# Nanobody edits against a Bacteroides DUF4999 protein

The target was a Bacteroides protein containing DUF4999, a domain of unknown function, and the sequence used may cover only one domain. The binder was a 120-residue nanobody.

Target sequence: MSAMIPFFSSCSDDDSVNEWDMSYVSLLPADYLRPTPSFTLKHVEEEGIEGSVEFQFMATTQKAVAQDINVNIDATCDGISADKINLTSKTAVIKANATASEPITLSITDWDELESIKGEANYTLRIKITGIESTATDVANAAYYQEIVLKISKSAERKKENVLLTNAKDWIFTFMEGVENPESNSVRRNRKQ

Starting nanobody: QVQLVESGGGLVQAGGSLRLSCAASGSDFFALEMGWYRQAPGKQREVVATSFFDGYTKYADSVKGRFTISRDNDKNTVDLQMNNLKPEDTADYYCRARVIGEDPRTYDYWGQGTQVTVSS

A model of the two together, with the target as the first chain:
């Protein structure tokens, strides 16, 4: 199939790289063979927010180039301050002749800003390319198409309270029904007589 | 291994329309770029249109405004809607996919082609 080689050559008078020979930088989840995750936070009223976001991604190209590509990255989420969104690096480097950078980890573990917000809420975390720097002339900047969107859902749960049982003759510890045998429960109930 | 299967070629009169379709199948791959190339008799193969997984698209100048590429990332399909066809659009049309597999290296796959003939 040697005749299938595409030639997108420039004219002899033009040393510029053909637009079709450009390498395009994208962001890709590190686990790109799996569906993109979503994240759930549990807000227990007056106790705090349980949960974390941890997500790995990399910069990729469809065509390797002969120079390093430095990919500048930022992450934002409306309703969450930038200092709560941790990136292990704000620069992903695609080494010369490689098609992917080492992974970058995004994490959020501090939810103090959300504790005063009652009820259920949804947040959209966006990871974007903010710039591309390389000495290569065959790298295209397509930052306006290059983002990963992650969904974060905050559920709301009331604080569990100790409830005095006014009808204790038939009640036992609050057990999950799947772990109790009715016969052993009946023995325990009968002891209250 | 990824396989590309094209369909939709045929004979059409000038001014008519055709829709080409290409489906990529296989295991453990992610298609970064899918697109269409063509080769007319006696000419070199040339790019027609490409679509990146993130929605970025490009078109050859000769087809802008007449051809539309569309992509379904879930099905790994790419379609080329060709409107207002001209005799110079006559060619073998090839689907190409550039994918990333289990390792983070990229690989190119080509379909076997589908013939489009535009009669004057």
């Amino acid at each position: 199939m040697s005749a299938m080689i595409p030639f997108f050559s420039s004219c002899s008078d033009d040393d510029s790289v053909n637009e079709w020979d450009m390498s395009y930088v994208s962001l890709l989840p590190a686990d790109y063979l799996r569906p993109t995750p979503s994240f759930t936070l549990k807000h227990v009223e007056e106790e705090g927010i349980e949960g974390s976001v941890e997500f790995q991604f990399m910069a990729t190209t469809q065509k390797a180039v002969a120079q390093d590509i430095n990919v500048n990255i930022d992450a934002t989420c409306d309703g969450i301050s930038a200092d709560k969104i941790n990136l292990t690096s704000k620069t992903a480097v695609i080494k010369a002749n490689a098609t992917a950078s080492e992974p970058i980890t995004l994490s959020i573990t501090d939810w103090d800003e959300l504790e005063s917000i009652k009820g259920e809420a949804n947040y959209t975390l966006r990871i974007k390319i903010t710039g591309i720097e390389s000495t290569a002339t065959d790298v295209a900047n397509a930052a306006y198409y290059q983002e990963i969107v992650l969904k974060i859902s905050k559920s709301a749960e009331r604080k569990k309270e100790n409830v005095l049982l006014t009808n204790a003759k038939d009640w036992i510890f609050t057990f999950m029904e799947g772990v109790e045998n009715p016969e052993s429960n009946s023995v325990r109930r009968n002891r209250k007589q | 291994q990824v396989q590309l299967v094209e369909s939709g070629g045929g004979l059409v009169q000038a001014g008519g329309s055709l829709r080409l379709s290409c489906a990529a199948s296989g295991s453990d791959f992610f298609a970064l770029e899918m697109g269409w190339y063509r080769q007319a008799p006696g000419k070199q193969r040339e790019v027609v249109a490409t679509s990146f997984f993130d929605g970025y698209t490009k078109y050859a100048d000769s087809v802008k405004g007449r051809f539309t590429i569309s992509r379904d990332n879930d099905k790994n399909t790419v379609d080329l809607q060709m409107n207002n066809l001209k005799p110079e659009d006559t060619a073998d049309y090839y689907c190409r996919a550039r994918v990333i597999g289990e390792d983070p290296r990229t690989y190119d796959y080509w379909g076997q082609g589908t013939q489009v003939t535009v009669s004057s």

The site combined aromatic and polar side chains. Nanobody CDR2 lay against target W20, Y24, S26, L28 and Y145, while CDR1 and CDR3 reached target loop residues including Y32, Q62 and T99. Numbering is sequential along each chain and follows no antibody scheme.

All structures and binding changes here were computed, and none was measured in the lab. Each variant was made from the best design so far, called the reference, and compared with it.

## D28G

D28G was favored by the calculation and became the reference. This CDR1 position only grazed target L33, as either aspartate or glycine, so the contacts did not explain the gain.

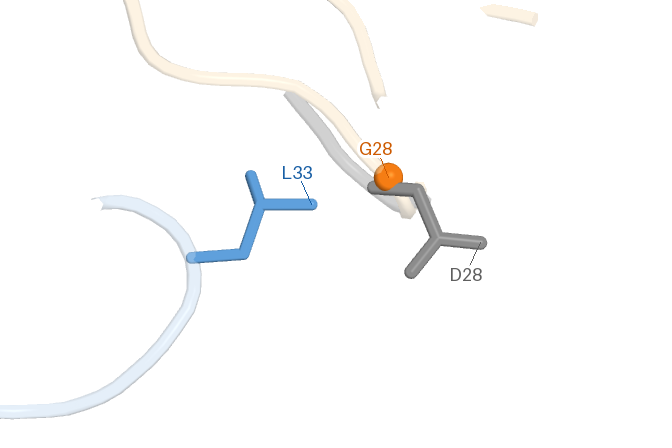
D28G near target L33, with the old side chain gray, the new one orange and target residues blue. Dashes in these pictures mark polar contacts in a single prediction; some don't hold up in repeat predictions, and the text doesn't count them.

## L32N/D54M

L32N/D54M was far less likely to bind, by the model, and was dropped. L32 in CDR1 had rested against target Q62, and D54 in CDR2 against target Y145. The variant could not be placed reliably on the target, leaving it unclear which edit was responsible.

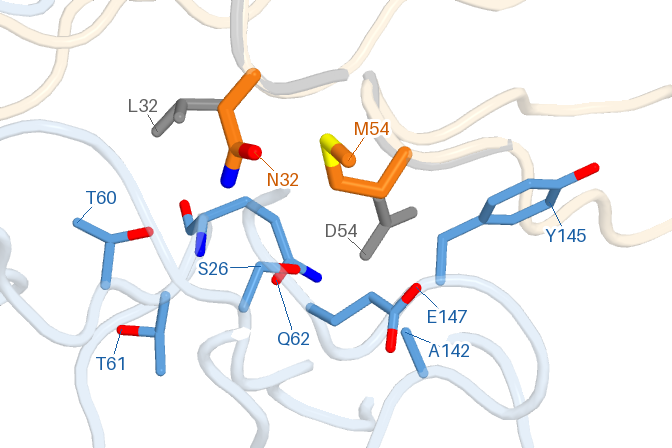
L32N/D54M laid onto the reference pose, near target S26, Q62 and Y145.

## E33M/T106I

E33M/T106I was predicted to strengthen binding, and both edits were carried forward. In CDR1, E33 had hardly reached target Q62, whereas M33 packed against target E19, W20 and Q62. A flexible, uncharged side chain plausibly suited the tryptophan ring and avoided repulsion from E19. In CDR3, I106 touched target T99, as threonine had.

The nanobody also shifted: its framework Y37 met target W20, and its T50 gained a hydrogen bond to target E19, while K58 lost one to that residue's backbone. This comparison could not divide the credit between the edits.

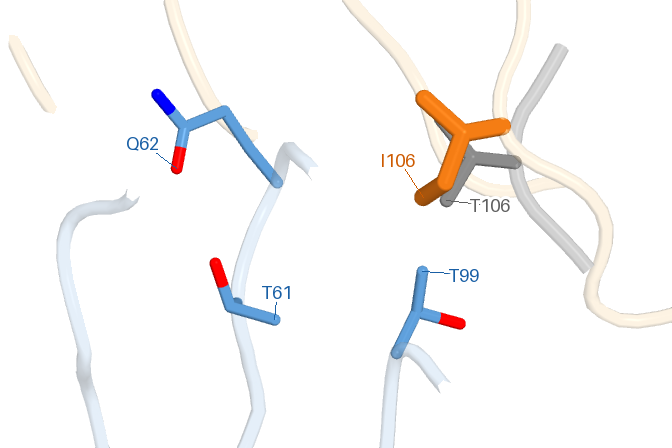
T106I beside target T61, Q62 and T99.

## R96Y

The calculation strongly disfavored R96Y, so R96 stayed. This CDR3 arginine had lain against target W20, but tyrosine found no stable partner. The pose moved, separating binder Y37 from W20 and binder M33 from target Q62. Arginine's long chain and flat, charged tip can fit against an indole ring, which the stiffer tyrosine apparently could not do here.

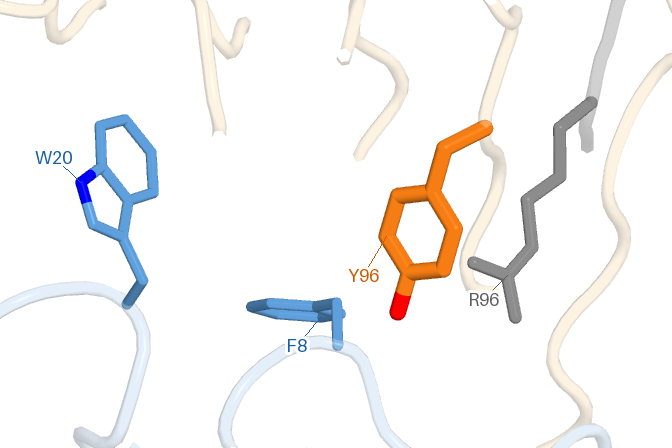
R96Y with target F8 and W20.

## P104R

P104R ranked worse and was not kept. The CDR3 proline had only brushed target Y32 and T99. Arginine packed against target Y32 and M58 and hydrogen-bonded to the backbone of target A30. However, the nanobody shifted, and both its M33 and Y37 left target W20. Those losses may have outweighed the local gains.

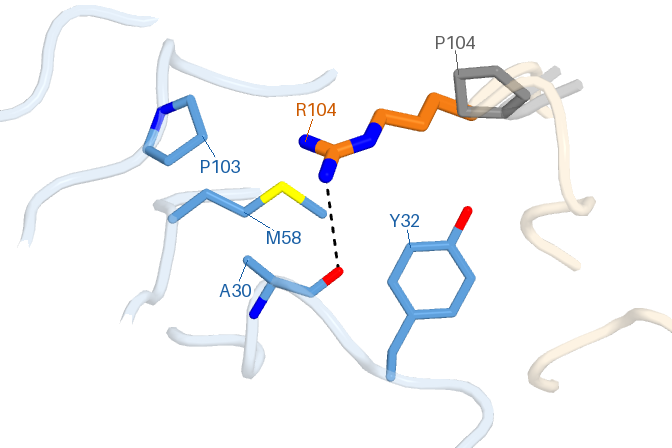
P104R among target A30, Y32, M58 and P103.

## E102R

E102R was predicted to weaken binding sharply and was discarded. Both side chains at this CDR3 position lay against target L33, so the local contact offered no explanation. The charge reversal came with a changed pose in which binder M33 and Y37 lost target W20 and binder L32 lost target Q62.

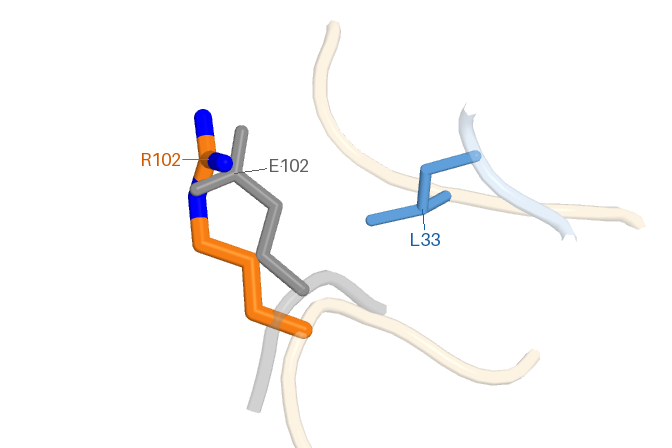
E102R near target L33, with the old binder laid onto the new pose.

## F29Y/Y56F

F29Y/Y56F ranked far worse, leaving the reference unchanged. CDR1 position 29 stayed at the fringe of target L33. In CDR2, Y56 had touched target Y144, and F56 added target Y24 and A142. The pose shifted, with binder V47 and K58 meeting target W20 as M33 and Y37 left it. Although each edit only added or removed a hydroxyl, the pair was costly, and neither could be singled out.

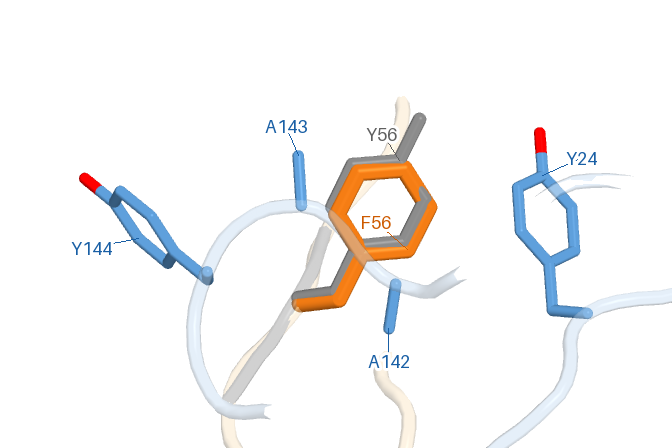
Y56F near target Y24, A142 and Y144, with the old binder laid onto the new pose.

## G28D/D54Y/P104R

By the model, G28D/D54Y/P104R was more likely to bind, and it became the reference. The restored D28 remained marginal to target L33. Y54 kept the contact with target Q146 that aspartate had in the reference and added target S26, probably through its longer reach. R104 again packed against target Y32 and M58, this time without moving the nanobody.

G28D undid a favored edit, and P104R alone had been disfavored. That made Y54 a plausible contributor, but it was never tested alone, and the edits may have depended on one another.

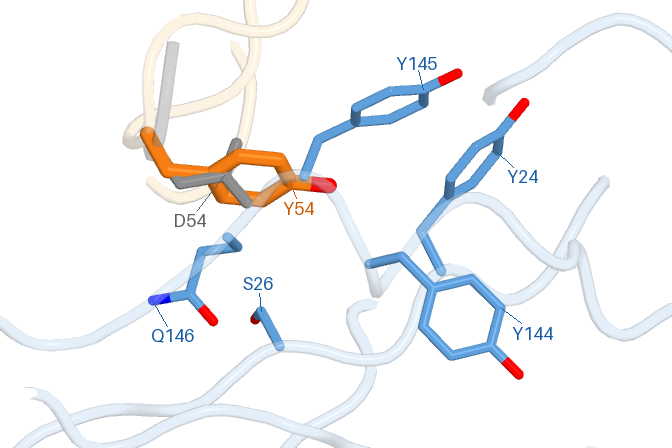
D54Y among target Y24, S26, Y145 and Q146.

## F30I/Y54N/R104H

F30I/Y54N/R104H was heavily disfavored by the calculation and set aside. In CDR1, I30 kept target Y32 but lost the target L28 contact made by phenylalanine. N54 traded target S26 and Q146 for Y145 and a hydrogen bond to the Y144 backbone, and neighboring binder F53 also lost S26. H104 kept Y32 but no longer reached target M58. All three side chains were smaller, so reduced packing was a reasonable shared explanation.

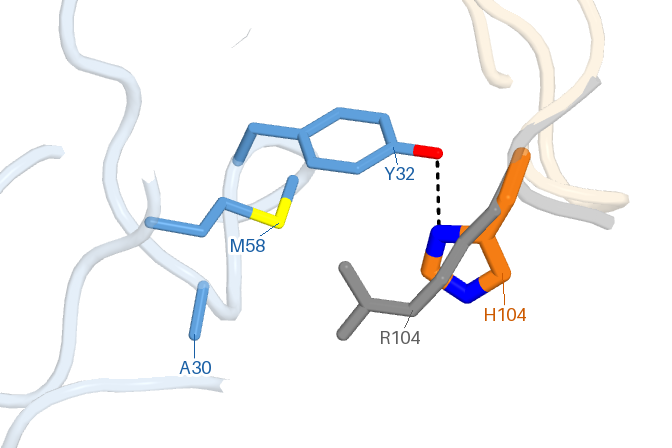
R104H with target A30, Y32 and M58.

## G101Y

A large drop in predicted binding followed G101Y, and glycine was retained. The backbone of G101 in CDR3 had hydrogen-bonded to target Y32. Tyrosine lost that bond and only skimmed target Y145 in a shifted pose, where binder R104 also left Y32. A new salt bridge from binder K58 to target E19 did not compensate. The loop may have needed glycine's small size or backbone freedom to approach Y32.

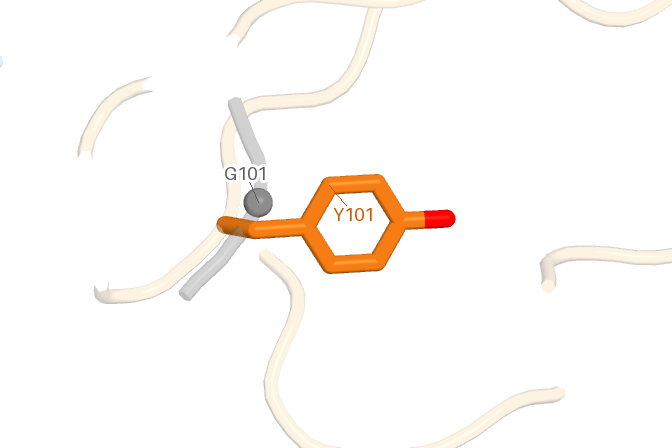
G101Y, with the old binder laid onto the new pose and no target residue close enough to draw.

## F29L/F52R/Y56T

F29L/F52R/Y56T ranked far below the reference and was dropped. F29 had been peripheral, but F52 in CDR2 had packed against target E19 and Y24, and Y56 against target A142 and Y145. The variant had no dependable pose. Removing two interface rings could account for this, though the three edits were not separated.

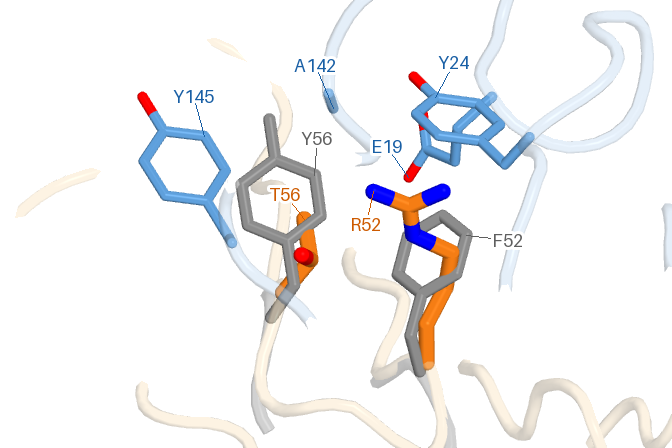
F52R/Y56T laid onto the reference pose, near target E19, Y24, A142 and Y145.

## T50S

T50S left predicted binding about the same, and the reference kept T50. Both residues at this CDR2 position touched and hydrogen-bonded to target E19 and W20. Their shared hydroxyl appeared to matter more than threonine's methyl group.

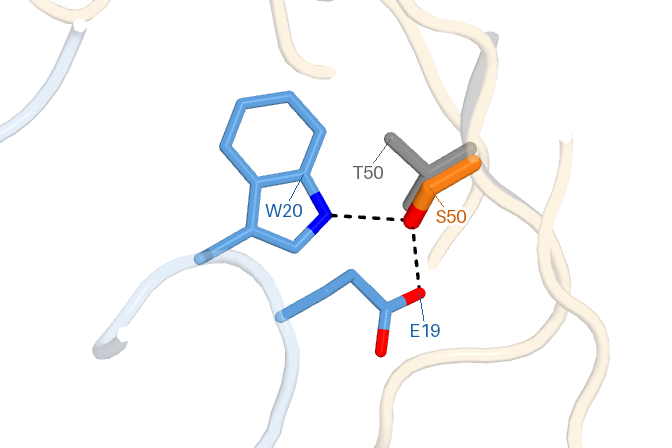
T50S beside target E19 and W20.

## T50H/E102Q/I106N

The model rated T50H/E102Q/I106N less likely to bind, and it was not adopted. H50 still touched target W20 but lost threonine's hydrogen bonds to E19 and W20. Binder M33 and K58 also left E19, and binder R98 lost its bond to the W20 backbone. Q102 stayed against target L33, while N106 kept target T99 and added hydrogen bonds to it and to the target T61 backbone. Disruption around the bulkier histidine may have outweighed those new bonds, but its effect was not isolated.

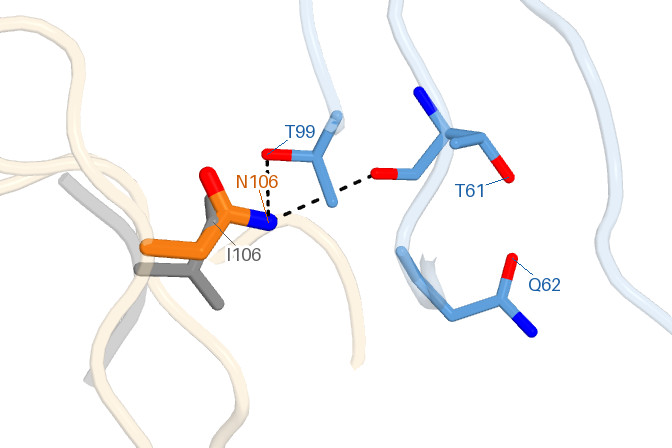
I106N beside target T61, Q62 and T99.

## M33E

The reversion M33E was predicted to weaken binding, so methionine stayed. Glutamate gave up target E19 and W20 and scarcely reached Q62. As the pose shifted, binder Y37 left W20 and binder T50 lost its hydrogen bond to E19. This reversed much of the rearrangement seen with E33M/T106I and showed that M33 contributed in its own right, plausibly by packing where a second negative charge was unwelcome.

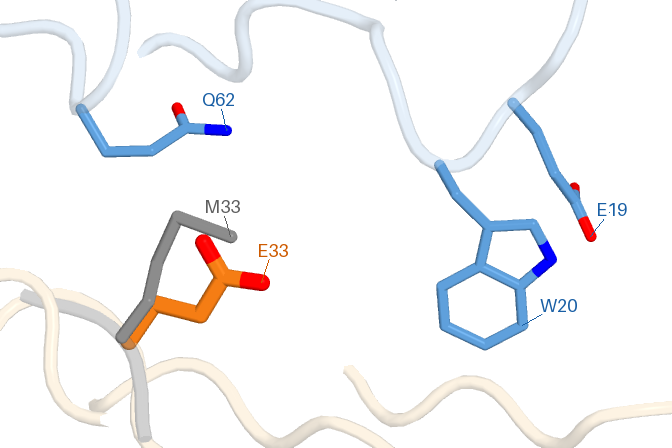
M33E with target E19, W20 and Q62.

## F30L/F52V/G101L

F30L/F52V/G101L ranked much worse and was discarded. F30 had packed against target L28 and Y32, F52 against target E19 and Y24, and G101 had supplied a backbone hydrogen bond to Y32. No trustworthy pose emerged. The result fitted earlier losses involving these positions, without revealing each edit's share.

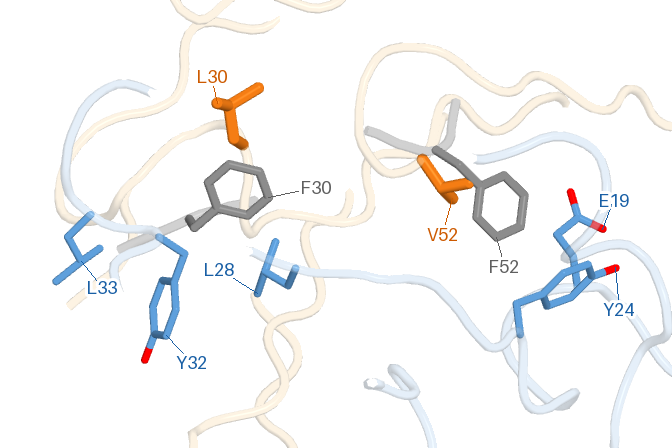
F30L/F52V laid onto the reference pose, near target E19, Y24, L28 and Y32.

## The final design

The best design was the reference established by G28D/D54Y/P104R, which differed from the start by E33M/D54Y/P104R/T106I. It ranked far better than the starting nanobody, and its interface was predicted with confidence.

Final nanobody: QVQLVESGGGLVQAGGSLRLSCAASGSDFFALMMGWYRQAPGKQREVVATSFFYGYTKYADSVKGRFTISRDNDKNTVDLQMNNLKPEDTADYYCRARVIGEDRRIYDYWGQGTQVTVSS

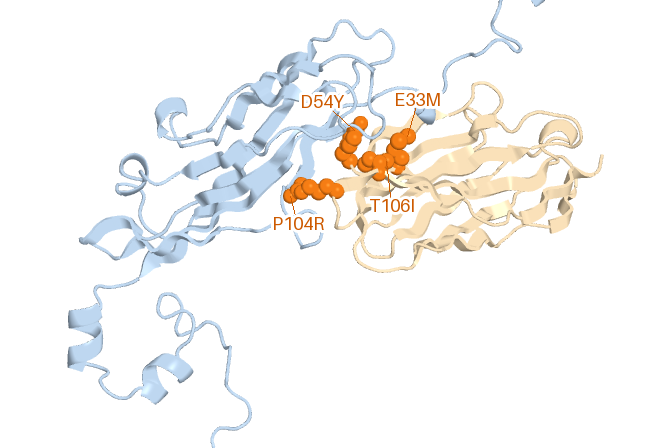
The final complex, with the target pale blue, the nanobody pale orange and side chains that differ from the start as orange spheres.

## What the predictions favor

Around target E19 and W20, the predictions favored methionine at binder position 33, arginine at 96 and a small hydroxyl side chain at 50, alongside Y37 and R98. Several disfavored variants moved M33 and Y37 off W20, even while gaining contacts elsewhere.

At target Y32, they favored the backbone hydrogen bond from binder G101, with F30 and I100 spanning target L28 and Y32. Binder E102 was preferred to arginine beside target L33, and R104 was favored only in combination. The aromatic CDR2 residues F52, F53, Y54 and Y56 covered target Y24, S26, L28, Y145 and Q146, although evidence for them came from combined edits or contacts alone. Binder I106 met target T99, with no separately established benefit.

The predictions argued against glutamate at binder position 33, tyrosine at 96, bulk at 101, a charge reversal at 102 and stripping several rings from the interface at once. Extra hydrogen bonds did not make up for disturbed packing around target W20 and Y32.